Interviewer: The target is a DUF5983 family protein from Enterobacteriaceae: MTCRFITPMLKCSLEHITKKDNDLLAMLCQSECESEWIYESEFGYIIDVDAVRYPVLMLKKHGLSREARWLIQYAIKQANISMIHVTQWGDRQEGIPTFDW

The starting binder is a nanobody: DVQLVESGGGLVQAGGSLRLSCAASGFTFSTYNMYWGRQAPGKGREWVSGIEYDGSRTAYASSVKGRFTISRDNAKNTLYLQMNNLKPEDTALYYCVKESDLRYYAIRGLPYENYWGQGTQVTVSS

Structure prediction before any mutation:
């Protein structure tokens, strides 16, 4: 039996986002509006891309980097992926830029 | 059941060294990423260092980089933290942390949580 509350999640390395991206996501986790779909995970962030209609556009409006948005778009195109966990020692995604910070 | 037992904490003078150990049981240690976290009095929990499941990569918070070294011995199911040149700011309860079992799944409406041990106290006097 598949529980409707359990969903596949792409586990991605924090290396795929900039320090500025990290600071932005930390702030959004505390916001009234964006905390509905962006969560703190102790050592990273979980993004529920199915919880909002235009997740990449909303992140662009908040100033998330182009490279981080590419990671999000890559994850959205994966079959059955609606959750993205950007975390320490997540999997490196082939062809997605990494940053040293 | 998962068990993480930290040891090696204590009272030490500034500039000194301590080596923390974490004995792990109840899971396949060699397949999980592991972390050290800490909590100073009156502060929130802070990530200190992390190590990949096979030991191939390590990372450190900027406040400890160059002074602390994380390592693991997968044959002994043990995680280590070598702490050198300790400062009063390093005073905290230090936790061994196991990556969550839900590495590739989310449960909607529930917070994501890793497994934290009971901690070992490190106190650095000036």
């Amino acid at each position: 039996m598949t529980c409707r509350f359990i969903t596949p999640m792409l586990k991605c390395s924090l290396e795929h986002i900039t320090k500025k991206d990290n600071d932005l996501l930390a702030m959004l986790c505390q916001s009234e509006c964006e905390s509905e779909w962006i969560y703190e995970s102790e050592f990273g962030y979980i993004i529920d891309v199915d919880a909002v209609r235009y997740p990449v556009l909303m992140l662009k409006k908040h100033g998330l980097s182009r490279e981080a948005r590419w990671l999000i778009q890559y994850a959205i195109k994966q079959a059955n992926i609606s959750m993205i966990h950007v975390t320490q020692w997540g999997d490196r995604q082939e062809g997605i830029p990494t940053f040293d910070w | 059941d998962v068990q993480l037992v930290e040891s090696g904490g204590g009272l030490v003078q500034a500039g000194g060294s301590l080596r923390l150990s974490c004995a792990a049981s109840g899971f396949t240690f060699s397949t999980y990423n592991m972390y050290w976290g800490r909590q100073a009095p009156g502060k929130g929990r802070e990530w200190v260092s992390g190590i990949e499941y096979d030991g191939s990569r390590t990372a450190y918070a900027s406040s400890v980089k160059g002074r602390f070294t994380i390592s693991r011995d997968n044959a002994k199911n043990t995680l280590y933290l070598q702490m050198n040149n300790l400062k009063p700011e390093d005073t905290a309860l230090y936790y061994c942390v196991k990556e969550s079992d839900l590495r590739y799944y989310a449960i909607r409406g529930l917070p994501y949580e890793n497994y934290w041990g009971q901690g070992t106290q490190v106190t650095v006097s000036s």

How does it sit?

Designer: Numbering each chain sequentially, CDR3 residues Tyr104, Ala106 and Arg108 form backbone hydrogen bonds with the target's Met9, Thr7 and Phe5. The nanobody's Glu99 and Arg108 make salt bridges to target Lys11 and Asp48, while CDR1, CDR2 and nearby framework gather around target Phe43 and Trp89. All structures and binding effects here are computed estimates awaiting experimental confirmation.

Interviewer: Take the variant with nanobody mutations p.Thr58Gly and p.Tyr112Lys. Thr58 grazes target Trp89, and Tyr112 rests on target Ser41, Ile46 and His85.

Designer: It is expected to reduce affinity sharply. No reliable binding mode emerges. Lysine may poorly replace the ring, though glycine could also loosen CDR2.

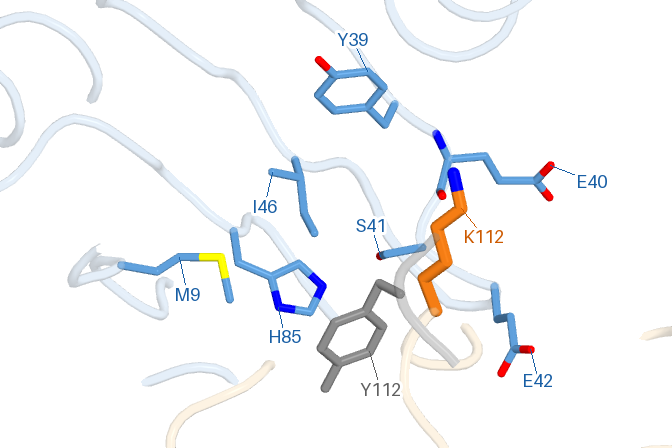
p.Tyr112Lys overlaid on the earlier pose near target Ser41, Ile46 and His85, with the old side chain gray, the new orange and target residues blue. Here and below, any dashes link polar atoms that lie close in one sampled model; only those that persist from model to model count as bonds in the text.

Interviewer: What about p.Tyr35Phe with p.Glu52Gln? Both original residues lie against target Trp89, and Tyr35 also meets target Phe43.

Designer: This pair is expected to enhance affinity and becomes the baseline. Phe35 keeps both contacts, while Gln52 only brushes the tryptophan. Shedding a hydroxyl and a charge may suit this aromatic patch, but their contributions are inseparable.

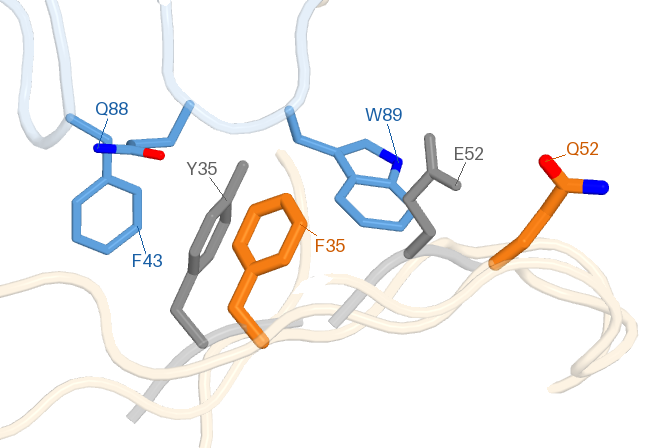
p.Tyr35Phe and p.Glu52Gln beside target Phe43, Gln88 and Trp89.

Interviewer: And p.Gly50Tyr with p.Arg103Lys? Gly50 skims target Trp89, and Arg103 skims target Met9 and Lys11.

Designer: Affinity is expected to fall steeply. Lys103 stays peripheral. Tyr50 presses on target Trp89, but the nanobody's Asn33 and Ala59 lose it, suggesting the added ring crowds its neighbors.

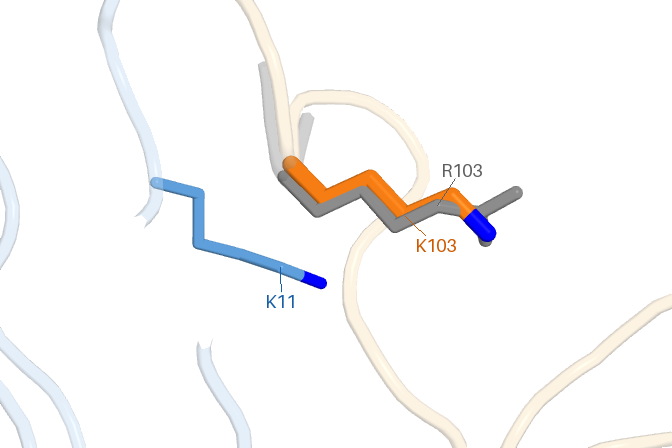
p.Arg103Lys near target Lys11.

Interviewer: How about p.Arg57Asn and p.Tyr104Leu? Arg57 leans on target Trp89. Besides its backbone bond, Tyr104 lies against target Lys11 and hydrogen-bonds to target Asp91.

Designer: A large reduction in affinity is expected. Leu104 keeps only the backbone bond, and Asn57 hardly reaches the tryptophan. Both replacements may be too short.

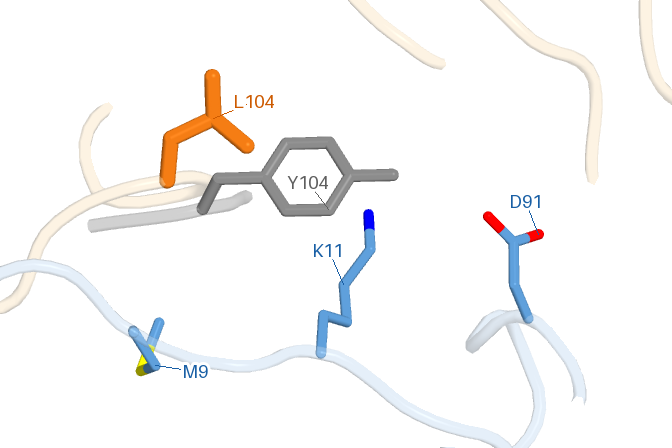
p.Tyr104Leu with target Met9, Lys11 and Asp91.

Interviewer: Consider p.Asn33Asp and p.Val97Pro. Asn33 contacts target Trp89, and Val97 now just grazes target Phe43.

Designer: They are expected to reduce affinity greatly, leaving no dependable pose. Proline may disrupt the strand entering CDR3, or a charge may be unwelcome beside the tryptophan.

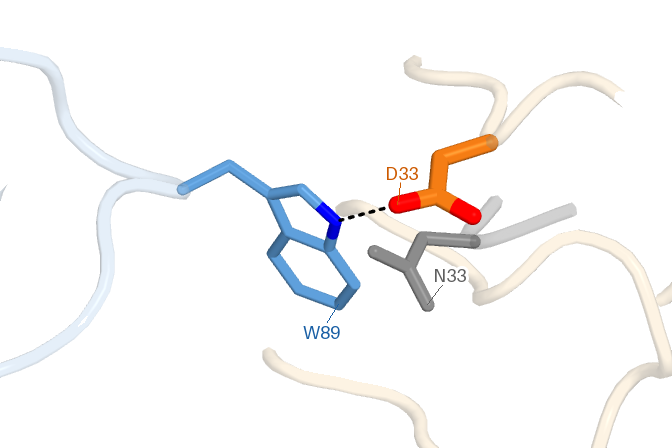
p.Asn33Asp near target Trp89.

Interviewer: What of p.Arg57Met with p.Ala106Phe? Arg57 meets target Trp89, while Ala106 bonds to target Thr7 and touches target Met83.

Designer: Expected affinity drops. Met57 has little contact with the tryptophan. Phe106 keeps alanine's contacts and adds target Tyr39 and Ile46, but the nanobody's Arg108 loses target Ser82 and Met83. The ring may gain room at its neighbor's expense.

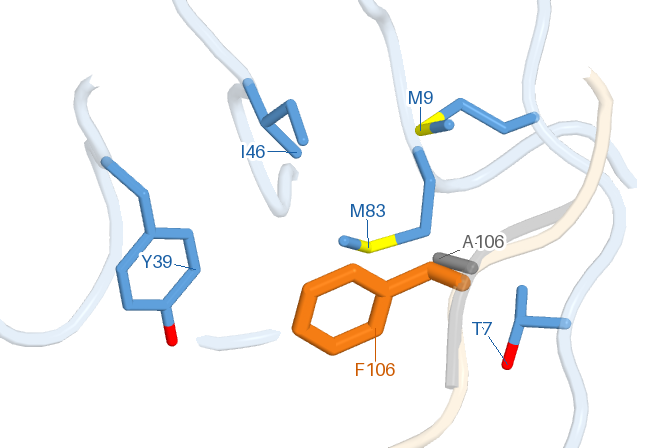
p.Ala106Phe among target Thr7, Met9, Tyr39, Ile46 and Met83.

Interviewer: And p.Ile51Pro with p.Tyr112Phe? Ile51 is marginally near target Trp89, and Tyr112 covers target Met9, Ser41, Ile46 and His85.

Designer: That is expected to reduce affinity. Phe112 loses the methionine contact, and the nanobody's Arg57 approaches the similarly charged target Arg92. Pro51 remains marginal, but might distort the CDR2 strand.

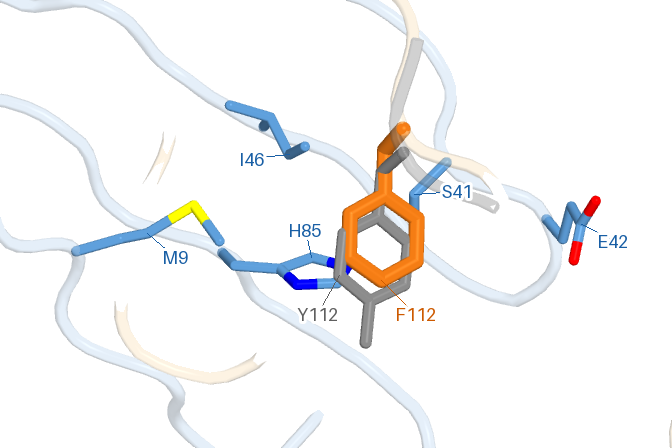
p.Tyr112Phe beside target Met9, Ser41, Ile46 and His85.

Interviewer: Take p.Arg57Thr and p.Asn114Tyr. Arg57 rests on target Trp89, and Asn114 hydrogen-bonds to target Glu42.

Designer: Weaker binding is expected. Thr57 keeps the tryptophan, and Tyr114 bonds to and lies against the glutamate. Elsewhere the nanobody's Phe35 and Trp47 gain contacts while Asn33, Trp47 and Arg108 lose others, so no clear cause stands out.

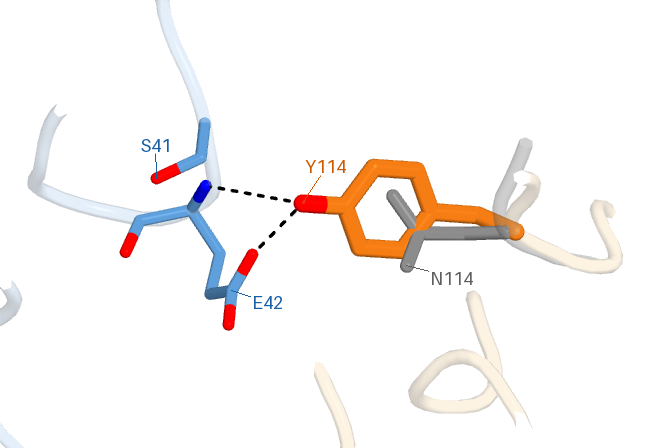
p.Asn114Tyr near target Ser41 and Glu42, with the old binder overlaid on the new pose.

Interviewer: What about p.Ile51Lys with p.Tyr112Phe, replacing that same marginal isoleucine and broadly packed tyrosine?

Designer: The variant is expected to enhance affinity and becomes the baseline. Lys51 hardly touches the target, and Phe112 retains only target Ile46. The nanobody's Phe35 and Trp47 gain target Glu42 and Ser41 respectively, while Tyr104 loses target Asp91. Only position 51 differs from the earlier Phe112 variant, so lysine outperforms proline there, probably indirectly.

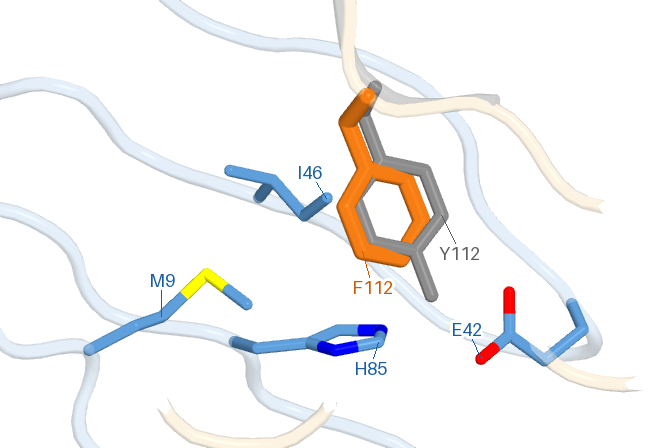
p.Tyr112Phe near target Met9, Glu42, Ile46 and His85, with the old binder overlaid on the new pose.

Interviewer: Now p.Gly50Tyr and p.Phe112Tyr? Gly50 brushes target Phe43 and Trp89, and Phe112 sits on target Ile46.

Designer: Together they are expected to reduce affinity. Tyr112 regains target Ser41 and His85, and Tyr50 contacts target Trp89 and hydrogen-bonds to target Lys11. However, the nanobody's Trp47 trades target Ser41 for Gln88 and Trp89, and Phe35 loses target Glu42. Bulk at 50 probably rearranges this face.

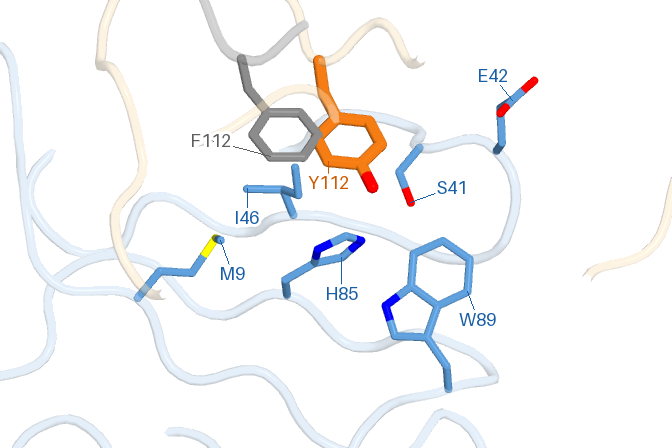
p.Phe112Tyr among target Met9, Ser41, Ile46 and His85.

Interviewer: How do p.Gly50Tyr and p.Arg103Lys fare on this baseline, where both original residues still only skim the target?

Designer: Affinity is expected to suffer badly, with no trustworthy pose. Crowding by Tyr50 is again plausible.

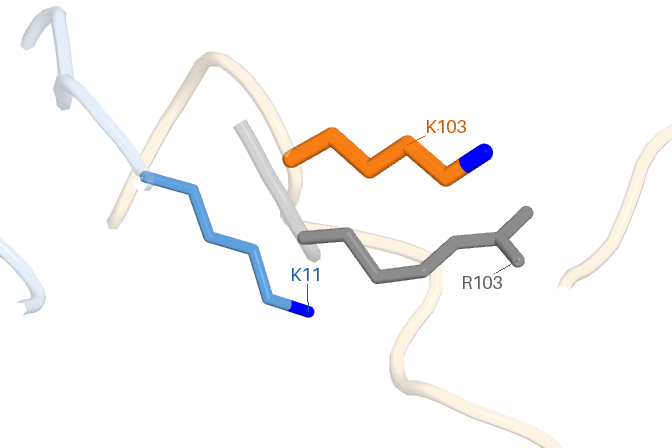
p.Arg103Lys beside target Lys11.

Interviewer: And p.Gly50Tyr with p.Gln52Glu? Gly50 makes glancing contact, while Gln52 now rests on target Trp89.

Designer: A large loss of affinity is expected. Tyr50 again reaches target Lys11 and Trp89, with the same changes at the nanobody's Phe35 and Trp47. Glu52 holds no stable contact, so its charge may compound the crowding.

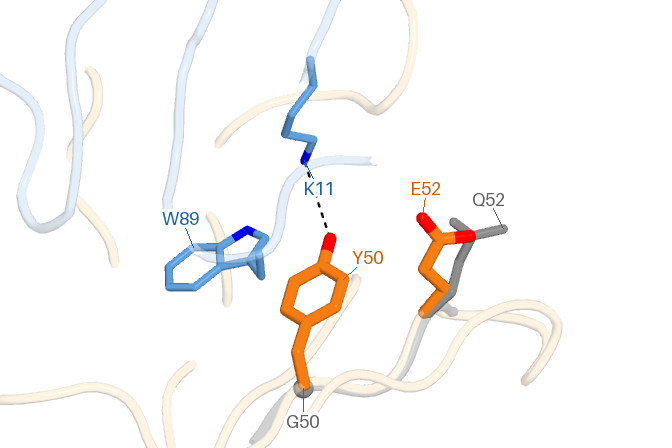
p.Gly50Tyr and p.Gln52Glu near target Lys11 and Trp89, with the old binder overlaid on the new pose.

Interviewer: Consider p.Arg103Lys with p.Phe112Tyr. Arg103 grazes target Met9 and Lys11, and Phe112 touches target Ile46.

Designer: These are expected to enhance affinity, and both enter the baseline. Lys103 remains peripheral. Tyr112 spreads over target Met9, Glu42, Ile46 and His85 and hydrogen-bonds to the glutamate, which may explain the gain, although the nanobody's Tyr105 loses target Pro8. Both mutations fared poorly alongside Tyr50, further implicating that residue.

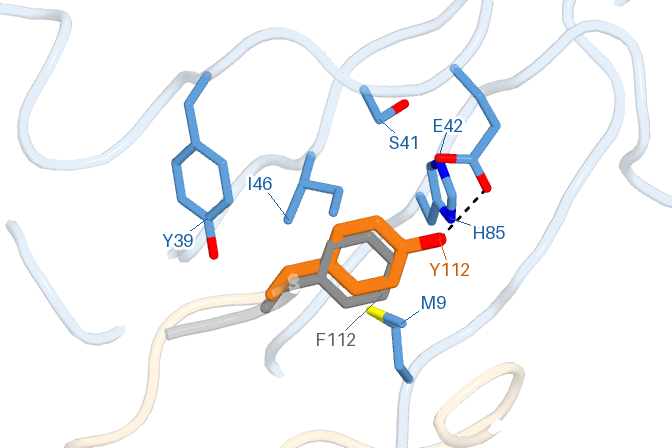
p.Phe112Tyr with target Met9, Glu42, Ile46 and His85.

Interviewer: What about p.Gln52Phe and p.Asn114Lys? Gln52 lies on target Trp89, and Asn114 bonds to target Glu42.

Designer: They are expected to reduce affinity severely. Although aromatic stacking and a salt bridge look possible, no convincing pose forms, so there are no contacts to explain why.

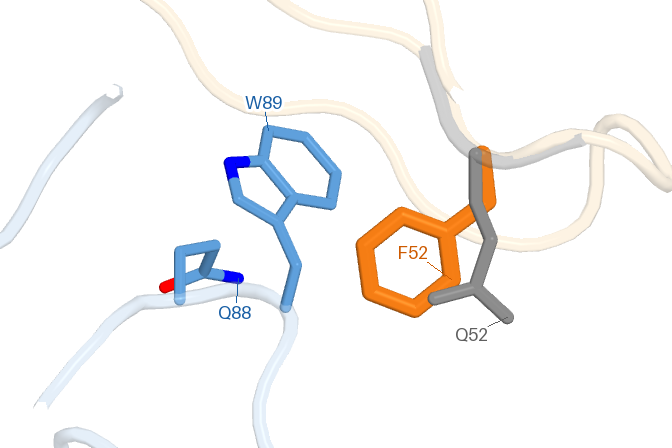
p.Gln52Phe overlaid on the earlier pose near target Gln88 and Trp89.

Interviewer: And p.Tyr105Phe with p.Tyr112Leu? Tyr105 contacts target Ile6, while Tyr112 has its broad packing and its bond to target Glu42.

Designer: Expected affinity is much lower. Phe105 adds target Thr7 and Pro8, but Leu112 merely brushes the tyrosine's former partners. Leucine probably cannot span that surface.

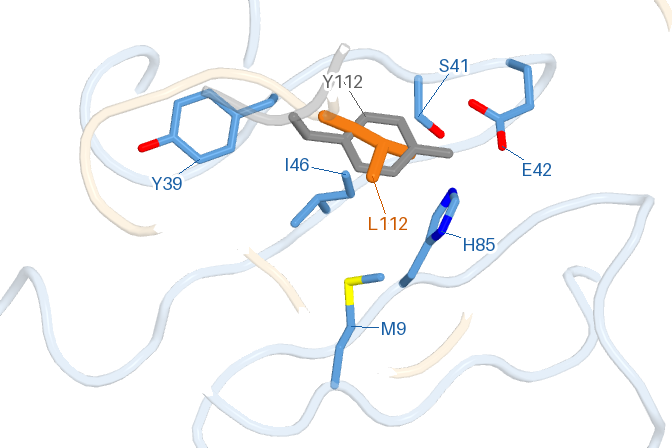
p.Tyr112Leu among target Met9, Glu42, Ile46 and His85.

Interviewer: What of p.Ala59Leu and p.Tyr112Asp? Ala59 touches target Phe43 and Trp89, and Tyr112 is as before.

Designer: This is expected to reduce affinity substantially. The pose shifts, Leu59 swaps target Phe43 for Glu15, and Asp112 makes only glancing contacts. A short acid probably fills the site poorly and may repel target Glu42.

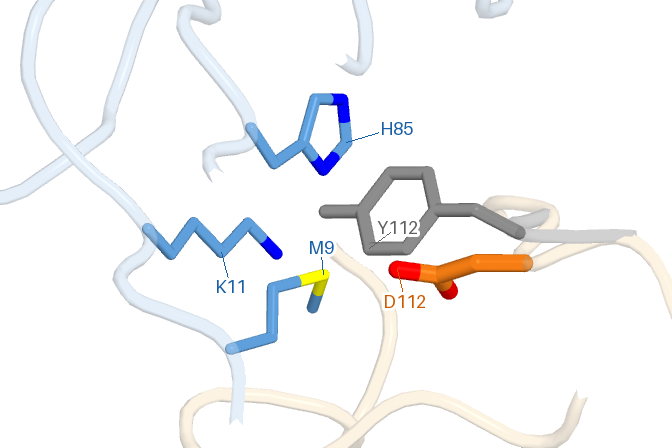
p.Tyr112Asp near target Met9, Lys11 and His85, with the old binder overlaid on the new pose.

Interviewer: Which design comes out best?

Designer: The one carrying p.Tyr35Phe, p.Ile51Lys, p.Glu52Gln and p.Arg103Lys, with Tyr112 restored. It is expected to bind far better than the start, though its modelled interface is only moderately certain.

Its sequence is: DVQLVESGGGLVQAGGSLRLSCAASGFTFSTYNMFWGRQAPGKGREWVSGKQYDGSRTAYASSVKGRFTISRDNAKNTLYLQMNNLKPEDTALYYCVKESDLKYYAIRGLPYENYWGQGTQVTVSS

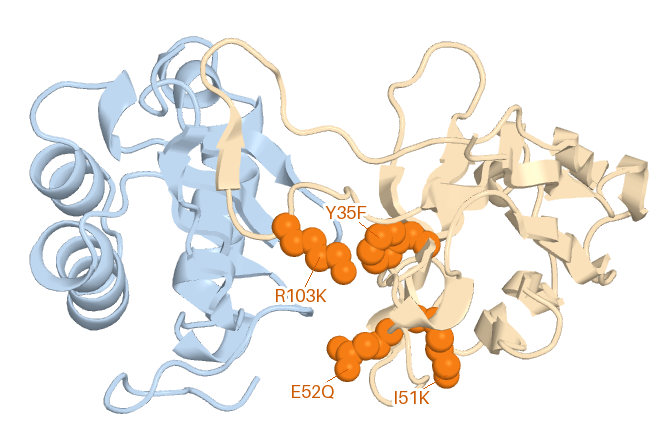
The final complex, with the target pale blue, the binder pale orange and side chains that differ from the start as orange spheres.

Interviewer: So what does this target want?

Designer: The predictions favor a CDR3 that pairs through its backbone with target Phe5, Thr7 and Met9, keeping Tyr104 and a small Ala106. The nanobody's Arg108 and Glu99, never varied, supply complementary charges for target Asp48, Asp50 and Lys11. Position 112 suits an aromatic ring, with tyrosine also joining Asn114 in bonding to target Glu42.

Around target Phe43 and Trp89, they favor the nanobody's Phe35, Trp47, neutral Gln52, long Arg57 and small Ala59. They argue against tyrosine at 50, proline at 51 or 97, and nonaromatic residues at 112. Because the mutations come in pairs, these preferences remain inferences.